The binder covers a largely helical surface of a DUF5680 domain-containing protein from the Patescibacteria group, with strands and loops at its edges. It is an 87-residue minibinder that faces this surface with its first two helices and the loop between them. All structures and binding effects described here are computed, and none is measured.

Target sequence: MELDALRQFILGASRATYASGDASIKERQPDNSTTIRFEQGEFRYHDNYFGGEPYGGREVVFHNDKPVWMMVYYGLVDAGVPKQDVYPFLMESLSQATLDMPYRGPADYRRGDYRYENLLEGDLDSFSGIEKIFRDKECIYEARYMGGLIDQ

Starting binder: SEEEREELRQTINVLESAEHMIENAGFNAGFYYNFFEEYLPDVENPAIDALKERLKEIRGEGELTEEQKAELIEMIQAIMEDIRARL

Structure prediction before any mutation:
């Protein structure tokens, strides 16, 4: 498996699942989680998560039906902040993802009084990070994530 | 009411995010339809209804054309201008 191909697939999966607008790709499970699936070529993507606010879950990528990569995540909005002040800007920020950081947003992104920050340690093979959104100087959102290659 | 003003401010915030994503990301109309259904407050606004209906009409057509992007941005900007005048 080529790491460049994996990066391209992860970015493509993020785009396809967000950009499709097809609610039918989301499947509610009996445990009240939601799954999202995507396939292209030799790769398959499976995301399973709970909640909307706070939220947490995990993504797994399969290559030729073997799991090869995963990421776990948990995010929340600061107490007393309406989620409508946060999640639209979060989605806007995540839409700026590039091949360098294909599974969260860019290292830094700003619009008006809002700033998105993503502090990543490591790379695709083994990583952890924290993303935050600030309104002016106040942190109103935080998510933590980690992941890497599986059985490589 | 103050509650109604807050809903209008939230509406502007959601519309600004959508405007920016339409300008800079490659999402289709279905994404924006679902985005508005999830995050827009339930305010009575015929222009918002028209925007949602337009998104429904084109959501099966694949990527937004440049003409469609300009149309949607113009609709969003007009809605935001009207709402800001009420605040």
């Amino acid at each position: 498996m080529e790491l460049d191909a994996l990066r391209q697939f992860i970015l493509g999966a993020s785009r396809a699942t967000y950009a499709s607008g097809d609610a039918s790709i989301k499947e509610r499970q009996p445990d009240n989680s939601t799954t999202i699936r995507f396939e292209q070529g030799e790769f398959r993507y499976h995301d399973n998560y709970f909640g909307g606010e706070p939220y947490g879950g995990r993504e797994v990528v399969f290559h030729n039906d073997k799991p090869v990569w995963m990421m776990v995540y948990y995010g929340l909005v600061d107490a007393g902040v309406p989620k409508q002040d946060v999640y639209p800007f979060l989605m806007e920020s995540l839409s700026q993802a590039t091949l360098d950081m294909p599974y969260r947003g860019p290292a830094d992104y700003r619009r008006g009084d809002y700033r998105y920050e993503n502090l990543l340690e490591g790379d695709l093979d083994s990583f952890s990070g924290i993303e935050k959104i600030f309104r002016d100087k106040e942190c109103i959102y935080e998510a933590r994530y980690m992941g890497g290659l599986i059985d490589q | 009411s103050e509650e109604e003003r807050e809903e209008l401010r939230q509406t502007i915030n959601v519309l600004e995010s959508a405007e920016h994503m339409i300008e800079n990301a490659g999402f289709n109309a279905g994404f924006y339809y679902n985005f508005f259904e999830e995050y827009l407050p339930d305010v009575e606004n015929p222009a918002i209804d028209a925007l949602k209906e337009r998104l429904k009409e084109i959501r099966g057509e694949g990527e937004l054309t440049e003409e469609q992007k300009a149309e949607l941005i113009e609709m969003i900007q007009a809605i935001m201008e009207d709402i800001r005048a009420r605040l």

Each variant is built on the parent sequence, meaning the best design so far, and its replacements carry forward only if it outperforms that parent.

With N13D+S17F+F27N, computed binding goes down sharply. In the parent, binder Asn13 hydrogen-bonds to the backbone of target Gln84, while binder Ser17 rests on target Pro88 and hydrogen-bonds to Glu92 and Arg111. Phe27, in the binder's loop, lies against target Tyr18, Ala19 and Ser95. The variant cannot be placed reliably on the target, and no single replacement can be blamed.

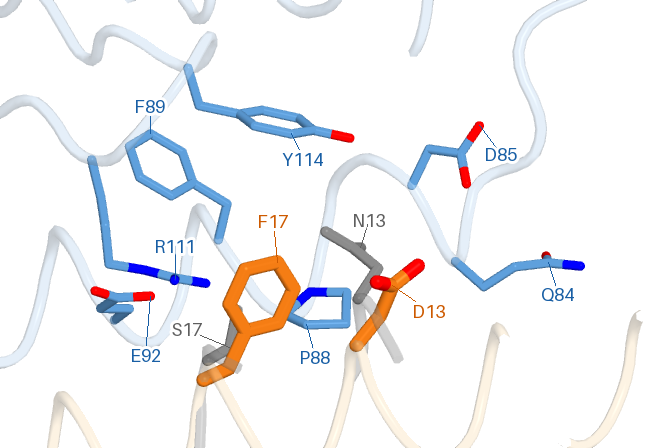
S17F and N13D, with old side chains in gray and new ones in orange, beside target Gln84, Pro88, Glu92 and Arg111 in blue. Only one of the repeated predictions is pictured each time, with dashes for its possible hydrogen bonds; a bond that most other predictions lack is treated as absent in the text.

M21V+A25L+N28F underperforms in silico. In the binder's first helix, shortening Met21 to valine trades target Met91 for Ser95, and Leu25 reaches target Arg15 and Ser95. In the loop, Phe28 touches target Ala19 but lacks the hydrogen bond that Asn28 makes to its backbone. The added hydrophobic bulk apparently does not make up for the losses.

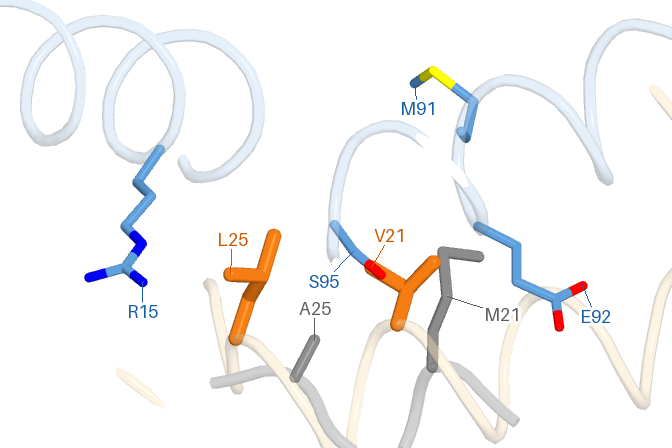
M21V and A25L near target Arg15, Met91, Glu92 and Ser95.

S17V is inferior by the score. Valine keeps the contact with target Pro88 but has no hydroxyl for Glu92 and Arg111. Because the replacement stands alone, it suggests that the serine's hydrogen bonds matter at this first-helix position.

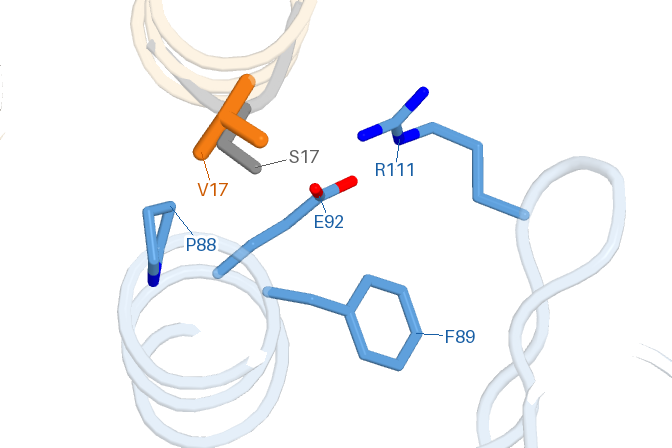
S17V among target Pro88, Phe89, Glu92 and Arg111.

S17D+A25P+F27S underperforms by a wide margin in silico. No dependable bound arrangement emerges. Aspartate could repel target Glu92, proline could disturb the binder's first helix, and serine removes the loop's aromatic ring, but these effects cannot be separated.

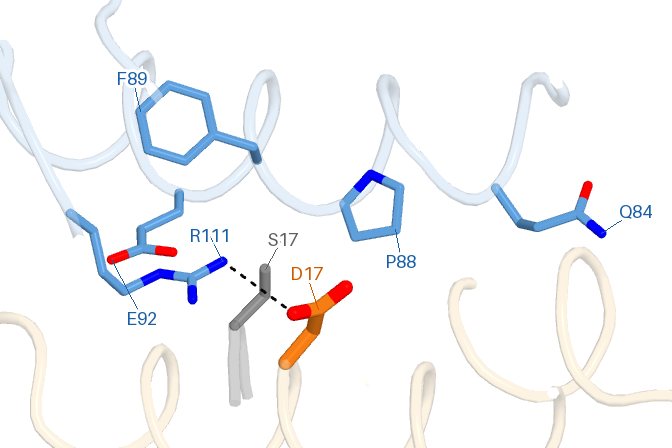
S17D with target Pro88, Glu92 and Arg111.

Computed binding goes up with N24F, which joins the parent sequence. Both side chains at this first-helix position only graze target Gln96. Elsewhere, binder Met21 gains contact with target Ser95, while binder Asn13 and His20 lose their hydrogen bonds to target Gln84 and Tyr109. The contacts do not clearly explain the gain.

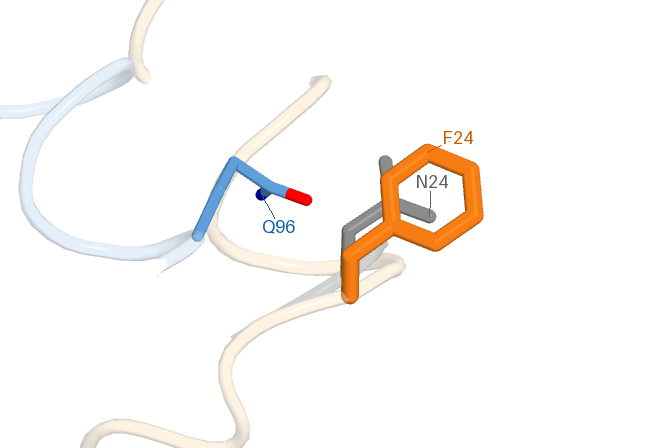
N24F beside target Gln96.

N34Y is far inferior by the score. Asn34, in the binder's second helix, hydrogen-bonds to the backbone of Gly21 in a target loop. Tyrosine lies against target Gly21 and Ala23 without that bond, suggesting that this stretch of backbone is better served by a compact amide than by a ring.

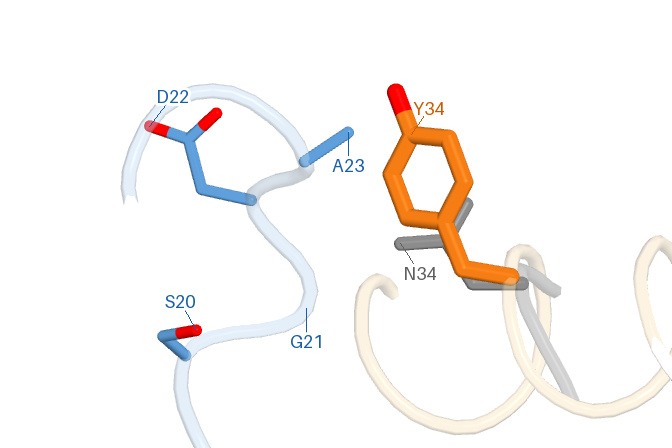
N34Y alongside target Ser20, Gly21, Asp22 and Ala23.

L87Q underperforms the parent in silico. Neither leucine nor glutamine at the binder's C terminus keeps a steady hold on the target. A salt bridge appears between binder Glu38 and target Lys83, which leaves the decline unexplained.

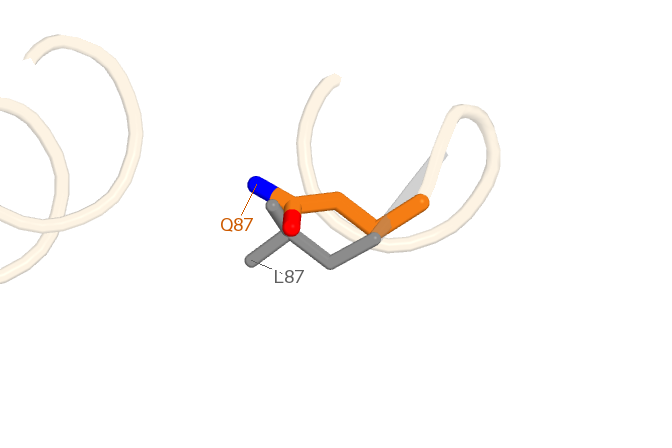
L87Q, with no target residue near enough to draw.

F27Y sends computed binding down. In the current parent, binder Phe27 sits against target Ser95, and tyrosine also reaches Tyr18 and Ala19. Wider contact is therefore no guarantee of improvement; the added hydroxyl may be costly to bury without a hydrogen-bond partner.

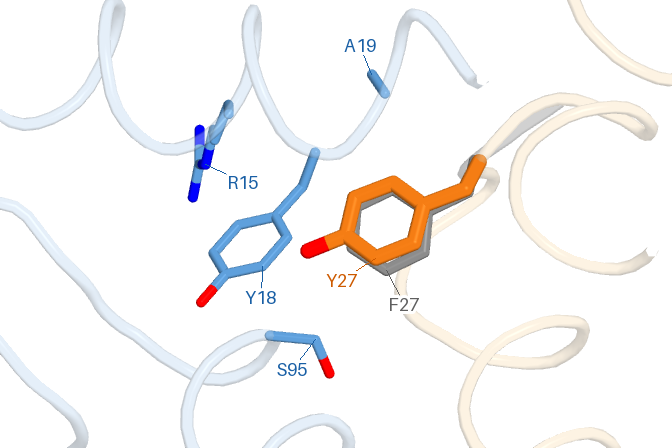
F27Y near target Arg15, Tyr18, Ala19 and Ser95.

By the score, R9H+F27W+Y39D is greatly inferior. Its placement on the target is uncertain, so only the parent offers clues. There, binder Arg9 has no lasting contact, Phe27 meets target Ser95, and Tyr39 of the second helix covers target Tyr87, Pro88 and Met91. Aspartate probably suits that hydrophobic patch poorly, though the bulkier tryptophan may also contribute.

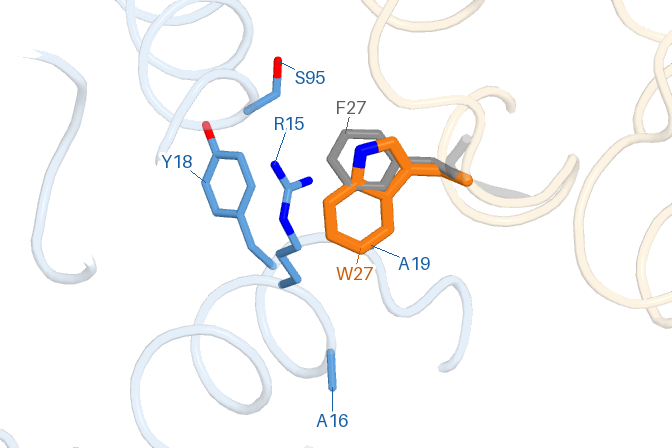
F27W, laid onto the earlier design's pose, near target Arg15, Tyr18, Ala19 and Ser95.

Computed binding goes down with N13D+S17N+F24P. Binder Asp13 loses the asparagine's faint contacts. Asn17 still touches target Pro88 and bonds to Glu92, but lacks the serine's hydrogen bonds to Arg111 and the Pro88 backbone. Binder Pro24 meets target Gln96 and bonds through its backbone to Arg15, apparently without offsetting the other changes.

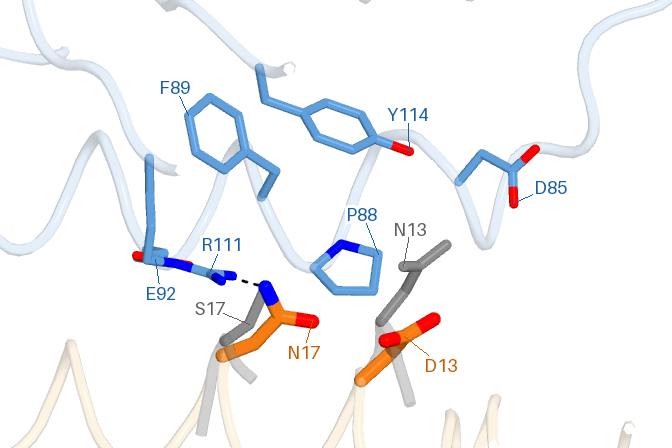
S17N and N13D facing target Asp85, Pro88, Glu92, Arg111 and Tyr114.

H20Y underperforms heavily in silico. His20, in the binder's first helix, lies against target Glu92 and Arg111, whereas tyrosine keeps Glu92 and exchanges Arg111 for Tyr109. The larger ring may fit poorly beside this charged pair.

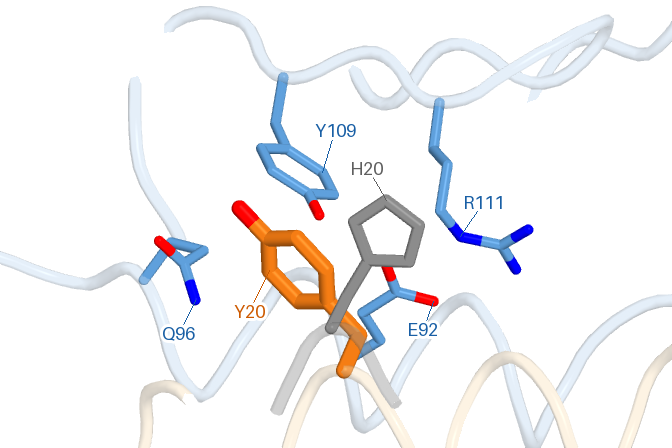
H20Y with target Glu92, Gln96, Tyr109 and Arg111.

Q10R is superior by the score and is carried forward. Gln10, in the binder's first helix, only brushes target Pro82, Gln84 and Asp85. Arginine lies along Gln84 and forms a salt bridge with Asp85, so its reach and positive charge probably account for the gain. Binder Asn13 also picks up target Arg111 and Tyr114, and binder Tyr39 reaches Gln84.

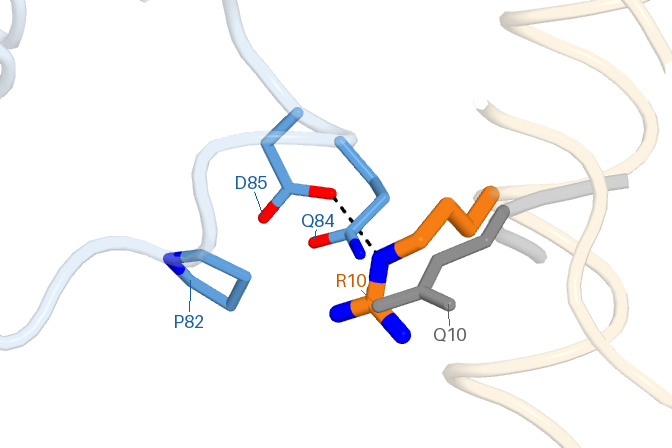
Q10R next to target Pro82, Gln84 and Asp85.

With V14W, computed binding goes down steeply. Val14, in the binder's first helix, rests on target Pro88. Tryptophan keeps that contact and adds packing and a backbone hydrogen bond at target Gln84, but binder Tyr39 loses Gln84 and binder Glu16 stops packing against target Arg111. The large indole may be displacing its neighbours.

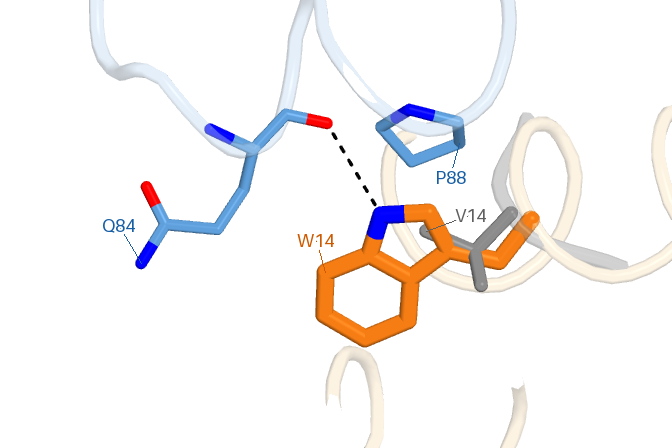
V14W beside target Gln84 and Pro88.

F24R+F31K+N34D is inferior by the score. Binder Arg24 gains contacts from target Ser95 to Ala97, but brings its positive charge close to Arg15. In the second helix, Lys31 touches only target Ala19, where Phe31 covers Tyr18 and Met91, and Asp34 loses the bond to target Gly21. Any of these could contribute.

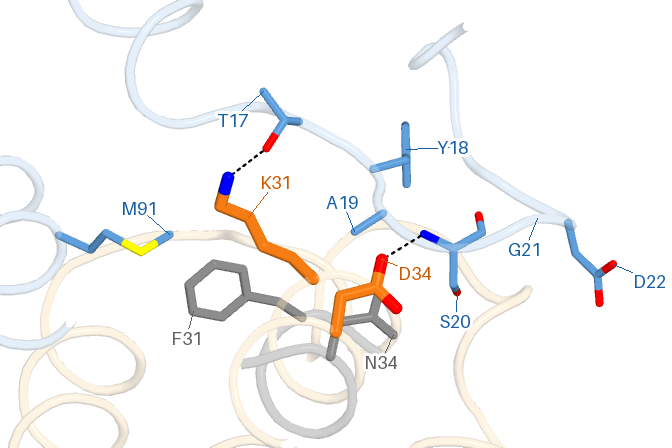
F31K and N34D near target Tyr18, Ala19, Gly21 and Met91.

E16T+H20N+R59K outperforms in silico, and all three replacements enter the parent sequence. Binder Thr16 stays against target Arg111 without the glutamate's salt bridge. Binder Asn20 gives up the histidine's contact with Arg111 and gains a hydrogen bond to target Glu92. In a binder loop, Lys59 drops a marginal contact with target Asp22. The new hydrogen bond is a plausible cause, but no variant isolates it.

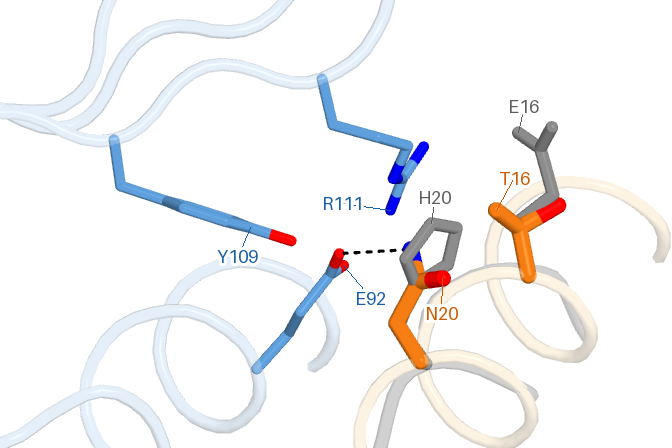
H20N and E16T facing target Glu92, Tyr109 and Arg111.

V14I+M21Q+F27V brings computed binding far down. Binder Ile14 still meets target Pro88, but Gln21 and Val27 both lose target Ser95. Binder Asn28 also loses its bond to target Ala19, and binder Phe31 leaves target Met91. A more polar residue at 21 and a smaller one at 27 may together loosen the binder's hydrophobic cluster.

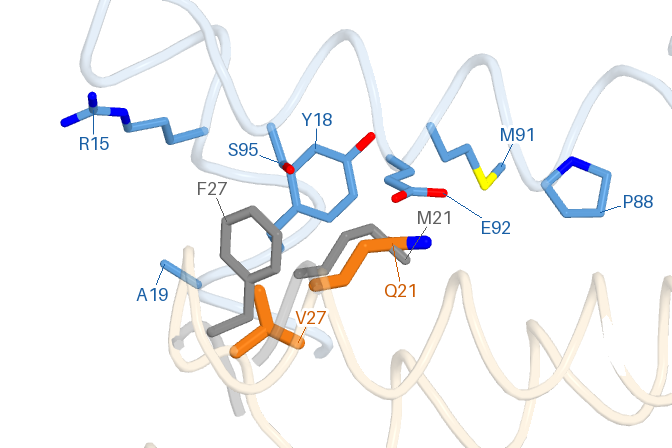
M21Q and F27V among target Tyr18, Ala19, Met91, Glu92 and Ser95.

E6N leaves computed binding essentially unchanged and is not kept. Glu6, early in the binder's first helix, sits near the similarly charged target Asp85, while asparagine makes no persistent contact. Any repulsion there seems minor, or its relief is offset as binder Asn13 leaves target Tyr114.

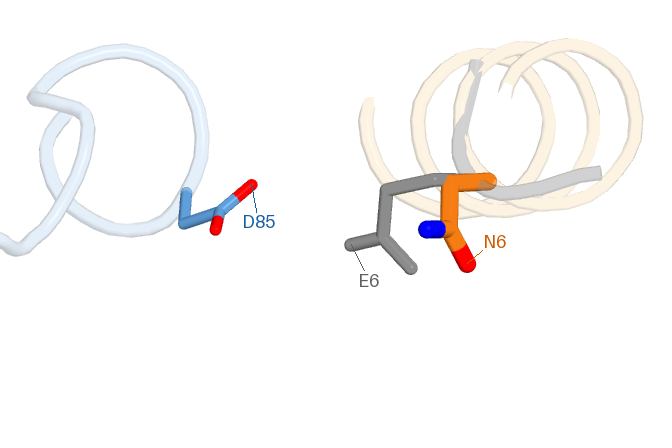
E6N near target Asp85.

S17R is markedly inferior by the score. Arginine touches target Pro88 and Phe89 and forms a salt bridge with Glu92, but gives up the serine's hydrogen bonds to Arg111 and the Pro88 backbone. Binder Asn13 loses its bond to target Arg111, and binder Val14 comes off Pro88. The site appears too tight for a long side chain, even one that pairs with Glu92.

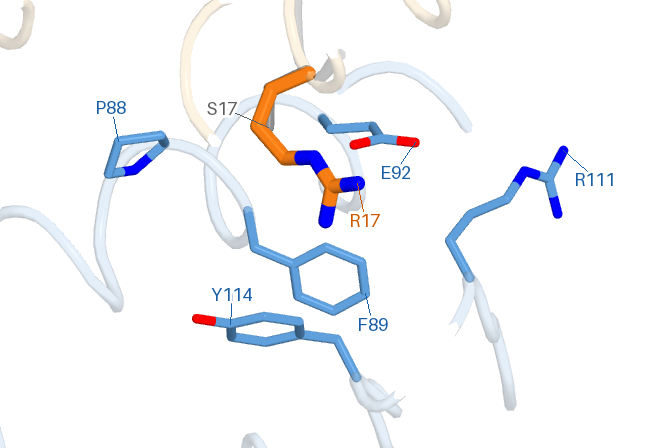
S17R among target Pro88, Phe89, Glu92, Arg111 and Tyr114.

The best design carries Q10R+E16T+H20N+N24F+R59K. It far outperforms the starting binder in silico, and its interface is predicted with confidence.

Final binder: SEEEREELRRTINVLTSAENMIEFAGFNAGFYYNFFEEYLPDVENPAIDALKERLKEIKGEGELTEEQKAELIEMIQAIMEDIRARL

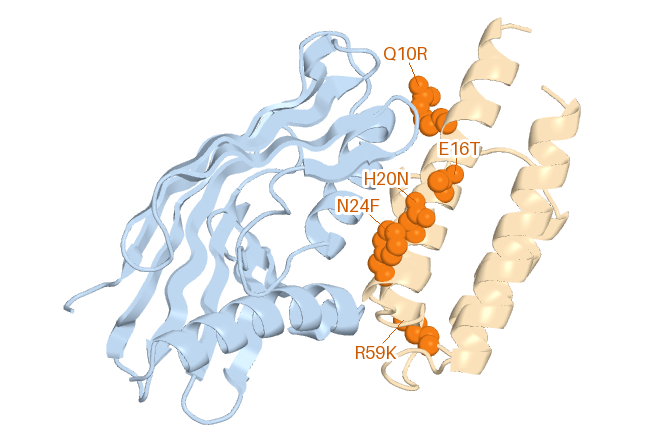
The final complex, with the target pale blue, the binder pale orange and side chains that differ from the start as orange spheres.

On the binder's first helix, the predictions favor arginine at 10 to pair with target Asp85, and a small hydroxyl at 17 to link target Glu92, Arg111 and the Pro88 backbone. Around these, they favor asparagine at 13 for target Arg111, a compact valine at 14 over Pro88, and phenylalanine at 24 beside Gln96. Binder Thr16 and Asn20 are supported only as a set with Lys59.

The modelled hydrophobic contact comes largely from binder Met21, Phe27, Phe31, Phe35 and Tyr39, which cover target Tyr18, Ala19, Tyr87, Pro88 and Met91, though only Phe27 is tested alone. Binder Asn28 and Asn34 add amides that bond to the target backbone from Ala19 to Gly21.

The predictions disfavor tryptophan at binder position 14, tyrosine at 20, 27 or 34, and every variant tried that replaces Ser17. At these positions they favor keeping the side chain that already fits, even when a larger one offers new contacts.